Q: Which surface of the target does the binder cover? The target is a hemerythrin-like domain-containing protein from bacteria, and the binder is a nanobody (VHH).
Target sequence: MAKSDMFRNQHKELLDLVGKITPLLNPQAAKDKSADIRAALTGLAGKITMHLQVEDTVLYVKMLADPKAKATAERFQREMGGIKTALTGYLGKYATPAAIAANPASFIADTQGIIKALGERIKKEESELYALFDTL
Starting nanobody sequence: QVQLQESGGGLVQPGGSLRLSCAASGFYFILLDFRWYRQAPGEEREFVAFIDWIGSSINYADSVKGRFTISRDNGKNTLYLQMNSLKPEDTAVYFCVAEIDPDRQSWGQGTQVTVSS

Predicted starting complex, target first:
């Protein structure tokens, strides 16, 4: 059992929610199911927030204190700051079902961008950040 | 590491159809980009089809465009290649390729497709 298993399990939960959103990324669903989409985004945002808080209080506390891991941890924290900013702006832009339904093409493109950023972050965390954490 | 298992190959007459499947495990299926490649005897591997994980891009080699369809089922962790209007020139071993990122690709063992009268 690796030290990072809890964080990897949280990633699985996040991706399960992403998997419920991706089938809805079409113009018809953006118009007809905007309330369901909005609720799913709230769930995703809550899971992301909780996951980041656990990382900050458990993973980063240890890694920033270790000379072998500090530089990597600092780089990952800086990159996450940009993702947090983009996510906050995205959730504000699509804060209501009406905002989603009003601009389906924009909503789809922006959602694909956010989901891509989250997926790329998860890949990097599991291959680099968590792999390093497991060695400490 | 991503583990890939192709299936669905076989012998088929010209004009027939086959559906190849590729079961993937060992990484989050939803985050994988996929490709199909094929290799005929004595030839180099040839790109056939691509599907990204976001759902924004699907591409085909000119030689199969309009006849083959790549698709994915994230619920079943399975990639598909529907091959219609098969020609003898389509005879090859077909490989499923999963990509986590440009530096990490995994290849299946391949499944033989033979198109012969």
């Amino acid at each position: 059992m690796a030290k990072s298993d809890m964080f990897r399990n949280q990633h699985k939960e996040l991706l399960d929610l992403v998997g419920k959103i991706t089938p809805l990324l079409n113009p018809q669903a953006a118009k007809d199911k905007s309330a369901d989409i909005r609720a799913a985004l709230t769930g995703l945002a809550g899971k992301i927030t909780m996951h980041l808080q656990v990382e900050d209080t458990v993973l980063y506390v240890k890694m920033l204190a270790d000379p072998k891991a500090k530089a990597t941890a600092e780089r990952f924290q800086r990159e996450m700051g940009g993702i947090k900013t983009a996510l906050t702006g995205y959730l504000g832009k699509y804060a209501t079902p009406a905002a989603i339904a009003a601009n389906p093409a924009s909503f789809i493109a922006d959602t694909q961008g956010i989901i891509k950023a989250l997926g790329e972050r998860i890949k990097k965390e599991e291959s680099e950040l968590y792999a390093l954490f497991d060695t400490l | 590491q991503v583990q890939l298992q192709e299936s669905g190959g076989g012998l088929v007459q010209p004009g027939g159809s086959l559906r190849l499947s590729c079961a993937a495990s060992g990484f989050y299926f939803i985050l994988l980009d996929f490709r199909w490649y094929r290799q005929a005897p004595g030839e180099e591997r040839e790109f056939v089809a691509f599907i990204d994980w976001i759902g924004s891009s699907i591409n085909y080699a000119d030689s199969v465009k309009g006849r083959f369809t790549i698709s994915r089922d994230n619920g079943k962790n399975t990639l598909y290649l529907q091959m219609n209007s098969l020609k003898p020139e389509d005879t090859a071993v077909y490989f499923c390729v999963a990509e986590i990122d440009p530096d990490r690709q995994s290849w299946g063992q391949g499944t033989q497709v033979t198109v012969s009268s």

A: It covers a helical face where greasy residues sit among charged ones. L15, V18, I115 and I122 of the target offer hydrophobic surface, while K12, K116, K123 and E126 bring charge around it. In the starting model, CDR1 of the nanobody does much of the work through F27, Y28, I30 and L31. CDR2 adds W53 and I54, and CDR3 adds I100. Residues are numbered sequentially along each chain, not by an antibody scheme. Every structure and outcome here is a model's prediction; none is an experimental measurement.

Q: How are the candidates compared?

A: Each one is made from the template, the best-ranked design so far, and judged against it. A candidate that ranks higher becomes the new template; otherwise the template stays as it is.

Q: Start in CDR2, with I54F. What does the old residue touch, and what does the mutation do?

A: I54 rests against Q112 and K116 of the target. The candidate ranks far lower, so the template stays. F54 has no reliably predicted placement, which leaves no new contacts to read. Phenylalanine is bulkier than isoleucine, so a lack of room is a plausible reason.

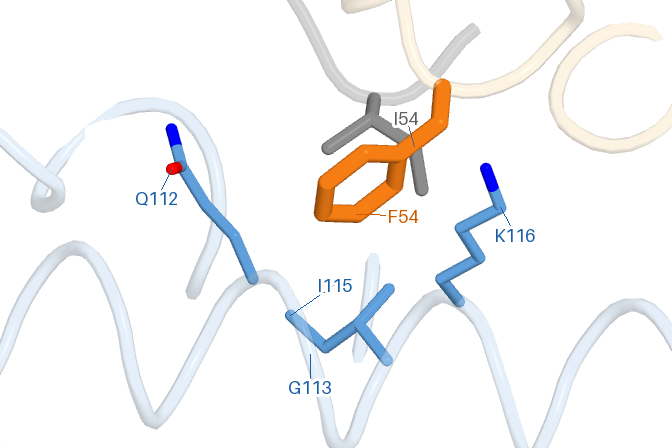
Close-up of I54F, with the old side chain in gray, the new one in orange and target residues Q112, G113, I115 and K116 in blue. Throughout, dashed lines are the polar contacts of just the one model drawn; the text counts only contacts that most of the models share.

Q: Next is a pair, Y28P in CDR1 with S56N in CDR2. What is at stake?

A: Y28 lies along K12, L15 and E126, hydrogen-bonds to E126, and reaches the backbone of R8 with its side chain. S56 only grazes Q112. Predicted affinity is far lower, and the template is kept. Neither new residue is placed with confidence. Proline has neither the ring nor the hydroxyl of tyrosine, which probably hurts, but the pair doesn't show how much each mutation contributes.

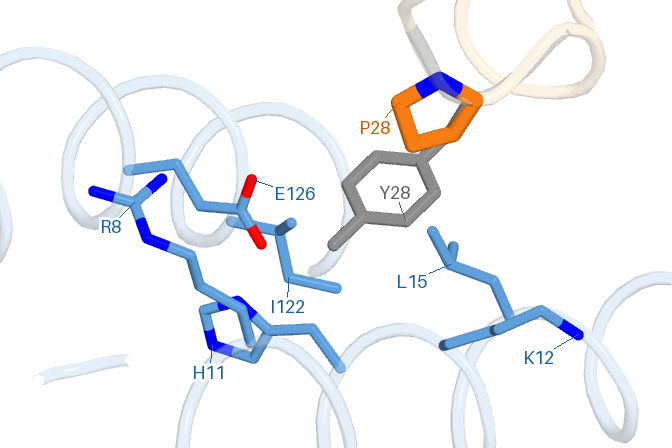
Close-up of Y28P, laid onto the earlier design's pose, with target residues R8, H11, K12, L15, I122 and E126.

Q: In CDR3, what about I100E, which puts an acid near a target lysine?

A: I100 touches K123 with its side chain and hydrogen-bonds to it through its own backbone. The mutation is predicted to impair binding severely, so it isn't carried forward. E100 keeps the backbone bond but loses the side-chain contact, and no salt bridge to K123 appears. In CDR1, Y28 loses its bond to the R8 backbone, I30 its contact with V18, and L31 its contact with I122. The likely reason is that a charged side chain replaces a greasy one.

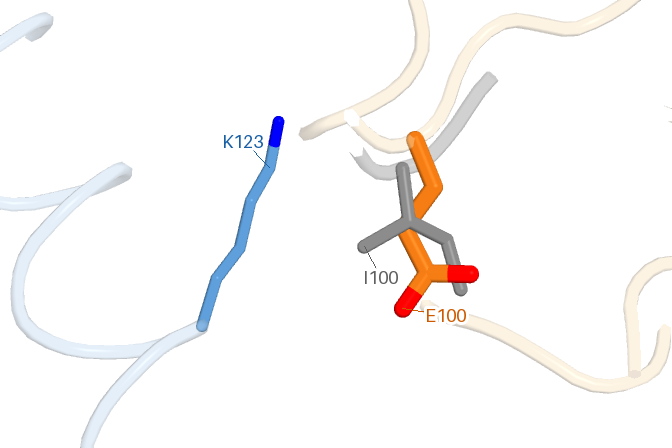
Close-up of I100E, with target residue K123.

Q: Back in CDR2, D52E keeps the charge and lengthens the side chain. Does that matter?

A: D52 has no lasting contact with the target. With glutamate there, the candidate ranks higher and becomes the new template. E52 forms a salt bridge with K116, and neighboring I54 now also touches I115. The longer acid probably reaches a lysine that aspartate doesn't.

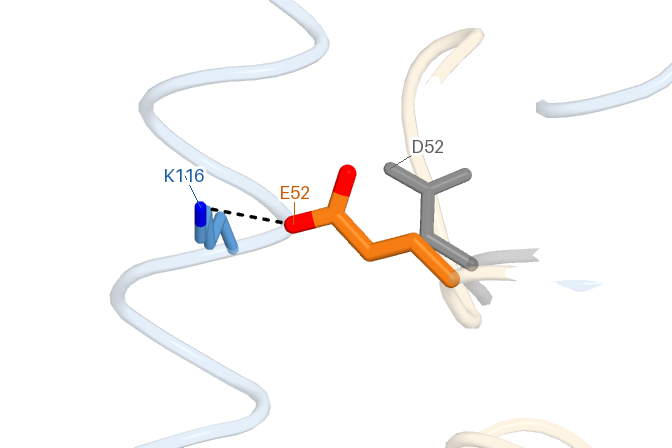
Close-up of D52E, with target residue K116.

Q: Now two isoleucines become leucines together: I30L in CDR1 and I54L in CDR2. What are they doing beforehand?

A: I30 sits against L15 and V18, and I54 against Q112, I115 and K116. The double mutant ranks lower, and the template doesn't change. L30 keeps only V18, and L54 only K116. Leucine is as greasy as isoleucine but shaped differently, so fit may be the issue. The two effects can't be separated here.

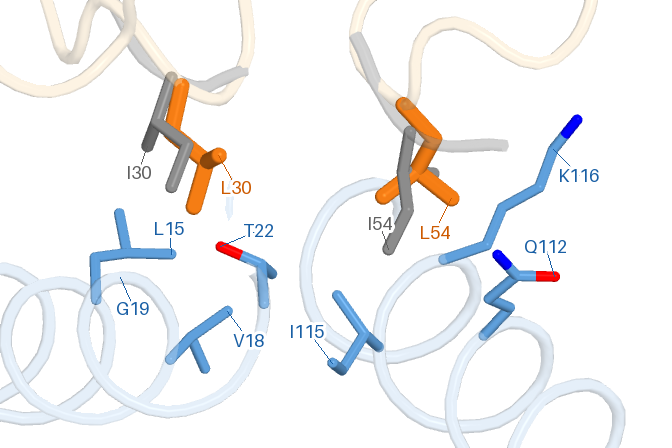
Close-up of I54L and I30L, with target residues L15, V18, G19, T22, Q112, I115 and K116.

Q: Another CDR2 pair: W53Y with I54Q. What do those side chains contact?

A: W53 covers I115, K116 and G119, while I54 touches Q112, I115 and K116. Predicted affinity drops a long way, and the template stays. Neither Y53 nor Q54 has a trustworthy modelled position. Both changes add polarity next to I115, which may be unfavorable, though the pair can't say which one matters more.

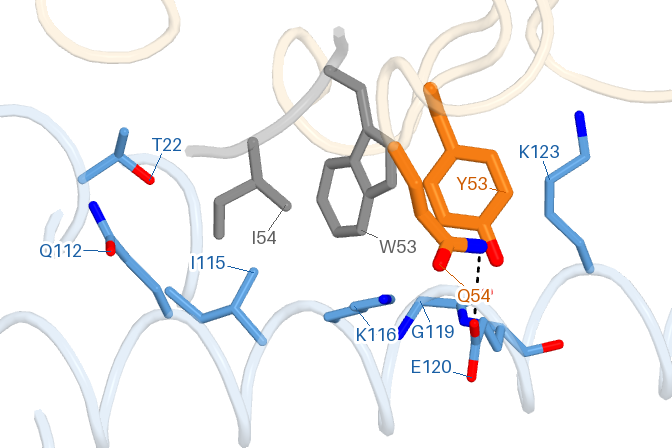
Close-up of W53Y and I54Q, with target residues T22, Q112, I115, K116, G119, E120 and K123.

Q: What of D103S and R104N, further along CDR3?

A: D103 makes no lasting contact, and R104 only brushes K123 and S127. The candidate ranks about level with the template, which is retained. Neither S103 nor N104 holds a lasting contact. The simplest inference is that these side chains have little to lose.

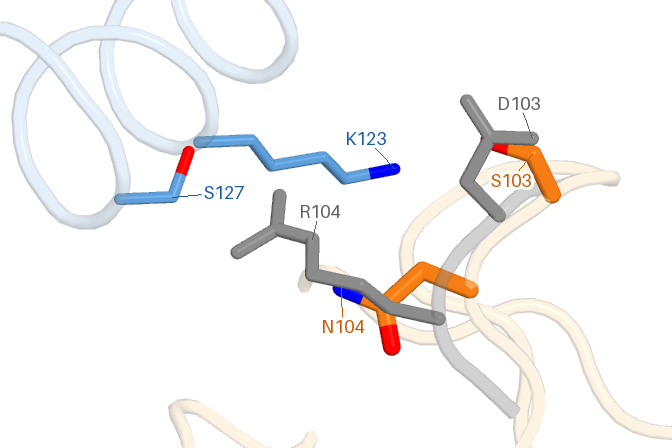
Close-up of R104N and D103S, with target residues K123 and S127.

Q: In CDR1, F27Y comes together with Y28I. What is there before?

A: F27 lies against K123. Y28 covers K12, L15, I122 and E126, hydrogen-bonds to E126, and bonds to the R8 backbone. The pair is predicted to impair binding badly, so the template holds. Neither replacement is confidently placed. I28 lacks both ring and hydroxyl, a plausible cause, but F27Y changes at the same time.

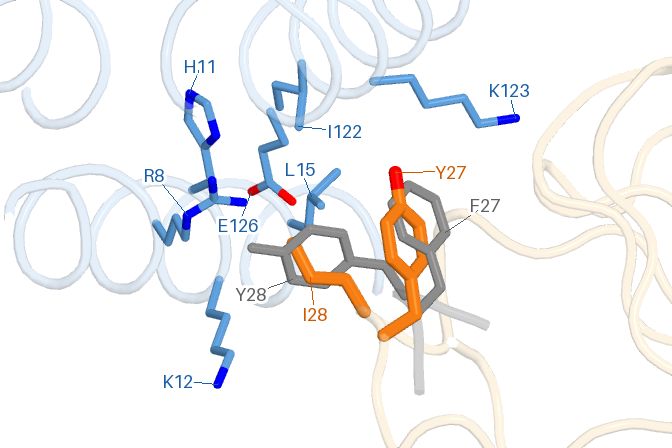
Close-up of Y28I and F27Y, with target residues R8, H11, K12, L15, I122, K123 and E126.

Q: Y28F removes only the hydroxyl. What follows?

A: The tyrosine being replaced has the same contacts as in the previous candidate, including both hydrogen bonds. Without the hydroxyl, predicted affinity is essentially unchanged, and the template keeps Y28. F28 loses both bonds but still covers K12, L15, I122 and E126, and it adds H11. The aromatic ring seems to carry most of this residue's value.

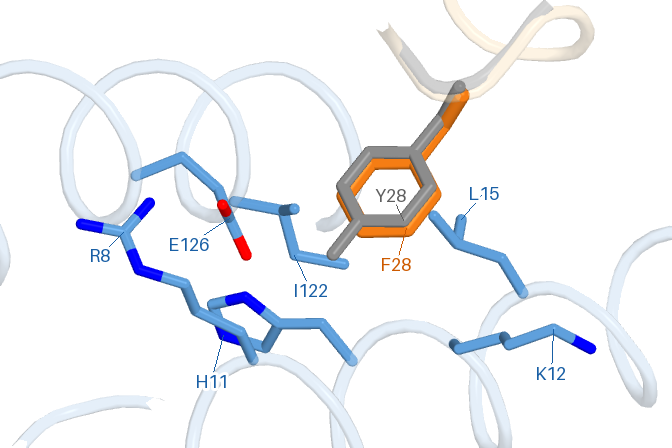
Close-up of Y28F, with target residues R8, H11, K12, L15, I122 and E126.

Q: F27Y returns, this time with W53F. How does that pair fare?

A: F27 touches K123, and W53 covers I115, K116 and G119. The pair is predicted to improve binding, and both mutations enter the template. On paper the contacts shrink: Y27 only skims K123, and F53 keeps K116 alone. The contacts therefore don't explain the gain, and the credit can't be divided between the two.

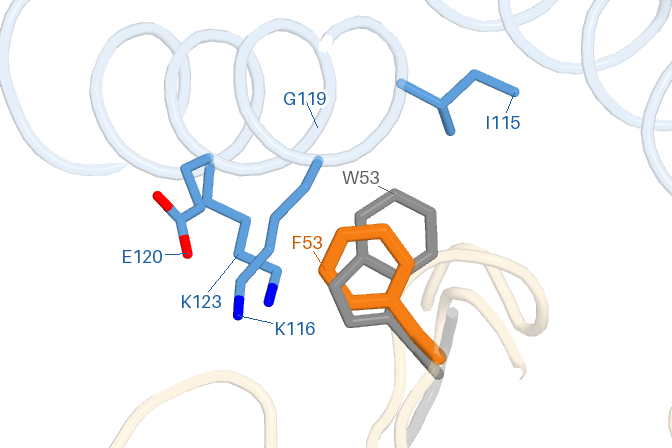
Close-up of W53F, with target residues I115, K116, G119, E120 and K123.

Q: L31V trims a CDR1 side chain. What does the leucine hold?

A: L31 sits among L15, G119, I122 and K123, and its backbone hydrogen-bonds to K123. The valine candidate ranks lower and isn't adopted. V31 keeps the backbone bond, L15 and K123, but loses G119 and I122. Y28 regains its bond to the R8 backbone, evidently not enough to compensate. Valine is shorter, so it probably fills this greasy spot less well.

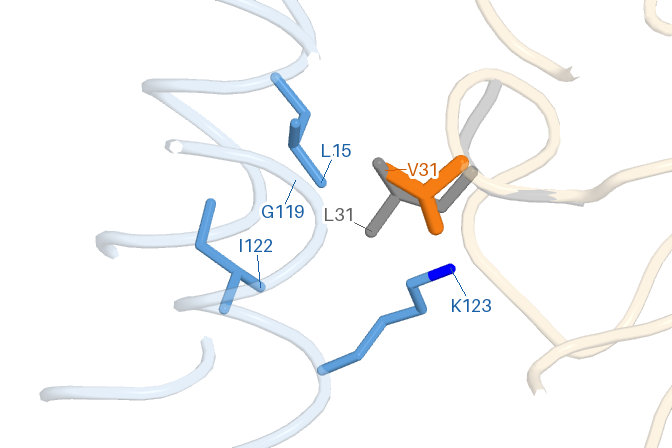
Close-up of L31V, with target residues L15, G119, I122 and K123.

Q: Y28R offers a positive charge to E126. Is that a fair trade?

A: In the current template, Y28 touches K12, L15 and E126 and hydrogen-bonds to E126. Predicted affinity is far lower with arginine, so the tyrosine stays. R28 does form a salt bridge with E126, bonds to the R8 backbone and touches L15. E52 gains a contact with K116 and F53 one with G119, while I30 loses V18 and I54 loses K116. The new salt bridge apparently doesn't make up for the missing aromatic ring, and R8 and K12 nearby are also positively charged.

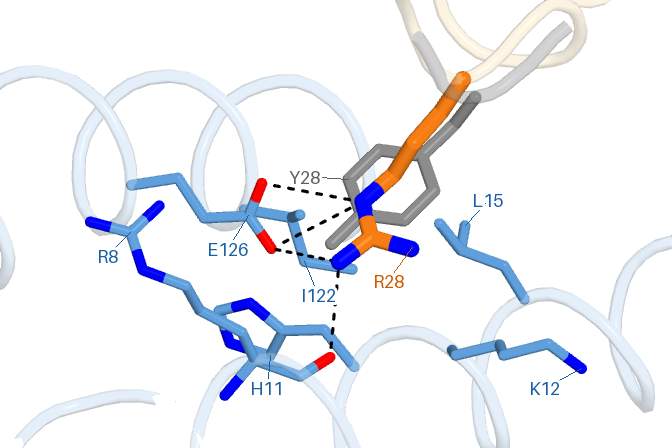
Close-up of Y28R, with target residues R8, H11, K12, L15, I122 and E126.

Q: F53L swaps an aromatic residue for an aliphatic one in CDR2. Does position 53 need a ring?

A: F53 rests on K116. The mutation makes no real difference to the predicted ranking, and the template keeps F53. L53 has no lasting contact of its own, and neighboring I54 trades K116 for T22. A ring doesn't appear essential here, at least in this setting.

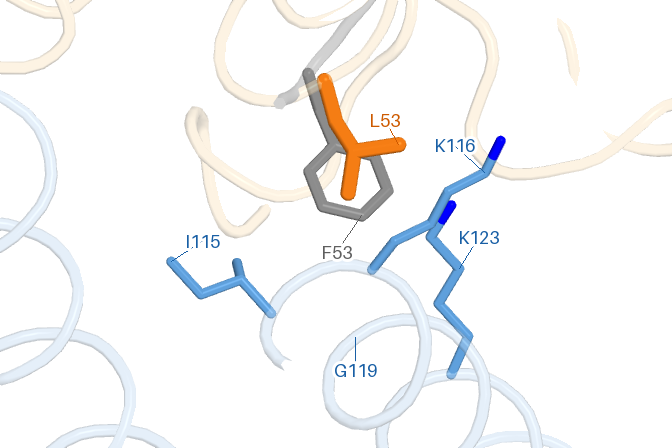
Close-up of F53L, with target residues I115, K116, G119 and K123.

Q: I100L in CDR3 is a gentle change. What does it do?

A: I100 touches K123 and hydrogen-bonds to it through its backbone. Even so, the candidate ranks far lower, and the template stays. L100 shows the same two contacts, so they don't account for the drop. The different shape of leucine may matter, but nothing in the contacts confirms it.

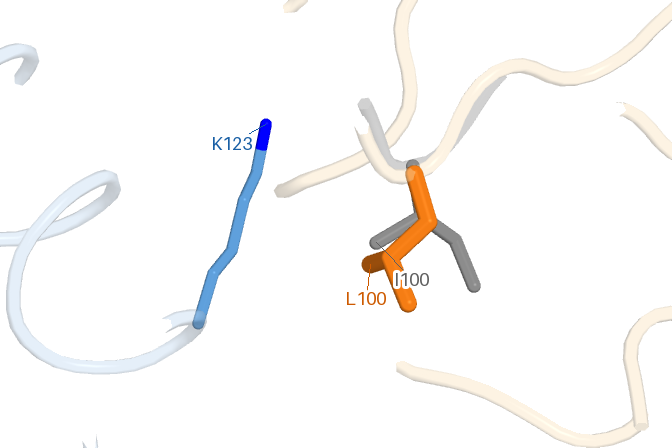
Close-up of I100L, with target residue K123.

Q: I54A cuts a CDR2 side chain down to almost nothing. What is given up?

A: I54 touches Q112, I115 and K116. The smaller residue ranks higher, and A54 joins the template. It loses Q112 but keeps I115 and K116. Around it, F53 gains I115 and G119, and the backbone of G55 gains a hydrogen bond to Q112. A small side chain may let its neighbors sit closer to the target.

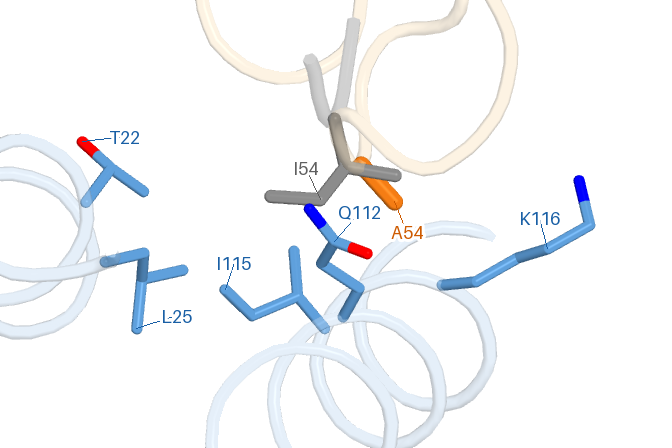
Close-up of I54A, with target residues T22, L25, Q112, I115 and K116.

Q: In CDR1, Y27W enlarges the ring. What happens?

A: Y27 makes only slight contact with K123. The tryptophan candidate is predicted to bind less well, so Y27 remains. W27 does settle against K123, and Y28 regains its bond to the R8 backbone, so the listed contacts improve while the ranking falls. Tryptophan's size may carry a cost that they don't show.

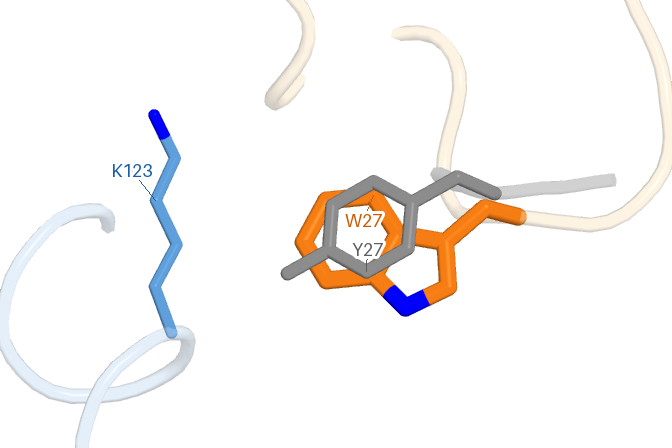
Close-up of Y27W, with target residue K123.

Q: S56D puts a negative charge at the edge of CDR2. What does the serine do there?

A: S56 lies against Q112. Predicted affinity is lower with aspartate, and the template keeps the serine. D56 scarcely meets Q112, and the G55 backbone loses its hydrogen bond to that residue. Q112 is uncharged, so the acid gains no opposite charge there.

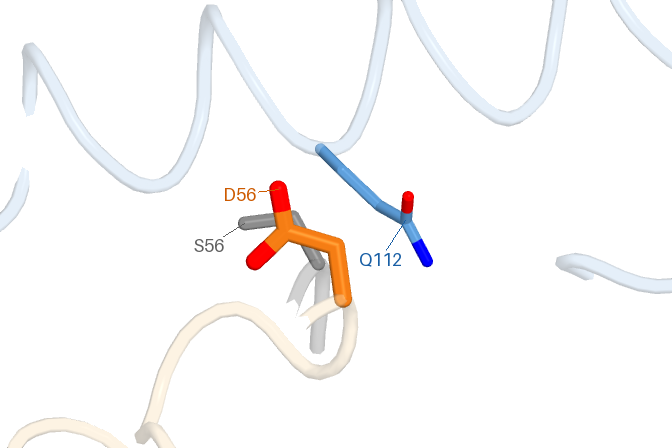
Close-up of S56D, with target residue Q112.

Q: And G55L, which gives the neighboring glycine a greasy side chain?

A: G55 hydrogen-bonds to Q112 through its backbone. The candidate ranks on a par with the template, which stays unchanged. L55 keeps that backbone bond, and its side chain adds no listed contact, which fits the flat result.

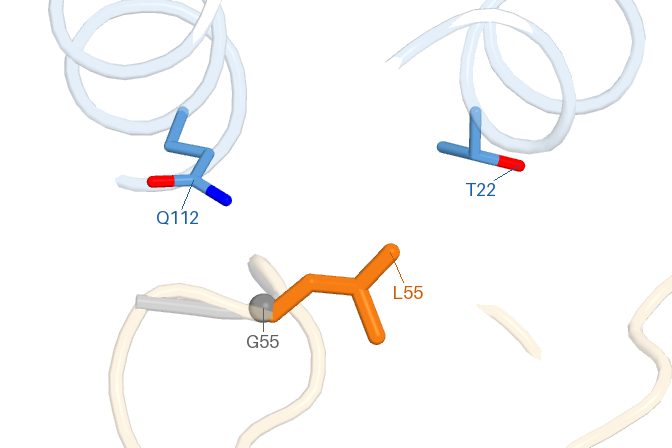
Close-up of G55L, with target residues T22 and Q112.

Q: Which design stands as the overall best?

A: It is the template that carries D52E, F27Y, W53F and I54A. It ranks far higher than the starting design, and its interface is confidently predicted, though whether it binds in reality is unknown.
Final nanobody sequence: QVQLQESGGGLVQPGGSLRLSCAASGYYFILLDFRWYRQAPGEEREFVAFIEFAGSSINYADSVKGRFTISRDNGKNTLYLQMNSLKPEDTAVYFCVAEIDPDRQSWGQGTQVTVSS

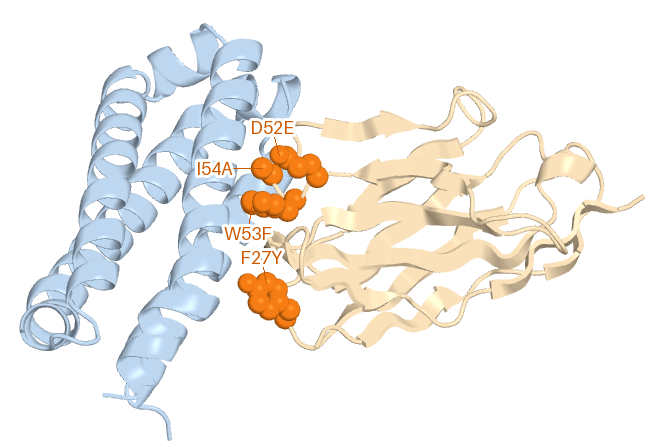
The whole final complex, with the target in pale blue, the binder in pale orange and the side chains that differ from the start as orange spheres.

Q: What does this target want from a binder?

A: The predictions favor a greasy, well-fitted core with charge placed at one chosen point. At position 28, an aromatic ring over K12, L15 and E126 matters most: phenylalanine matches tyrosine, while arginine falls far behind, as do proline and isoleucine in their pairs. At 31, leucine is preferred to the shorter valine. At 100, isoleucine is favored over both glutamate and leucine, although the contacts don't explain the leucine result. Isoleucine at 30 touches L15 and V18, but it is tested only alongside a change at 54, so its own weight is uncertain.

In CDR2, glutamate at 52 is favored for its salt bridge to K116. Position 54 favors small alanine; phenylalanine does much worse there, and leucine and glutamine also do badly, though only in pairs. Position 53 accepts phenylalanine or leucine. At 55, the backbone bond to Q112 survives a change of side chain, while at 56 serine is preferred to aspartate.

Q: And what is best avoided?

A: Avoid bulk at 54, a charge in place of the ring at 28 or the isoleucine at 100, and an acid at 56. Tryptophan at 27 is also disfavored, despite touching K123. Positions 103 and 104 seem free to vary, at least to serine and asparagine. More contacts don't always mean a better predicted rank, so a contact list is best read as a clue, not a verdict.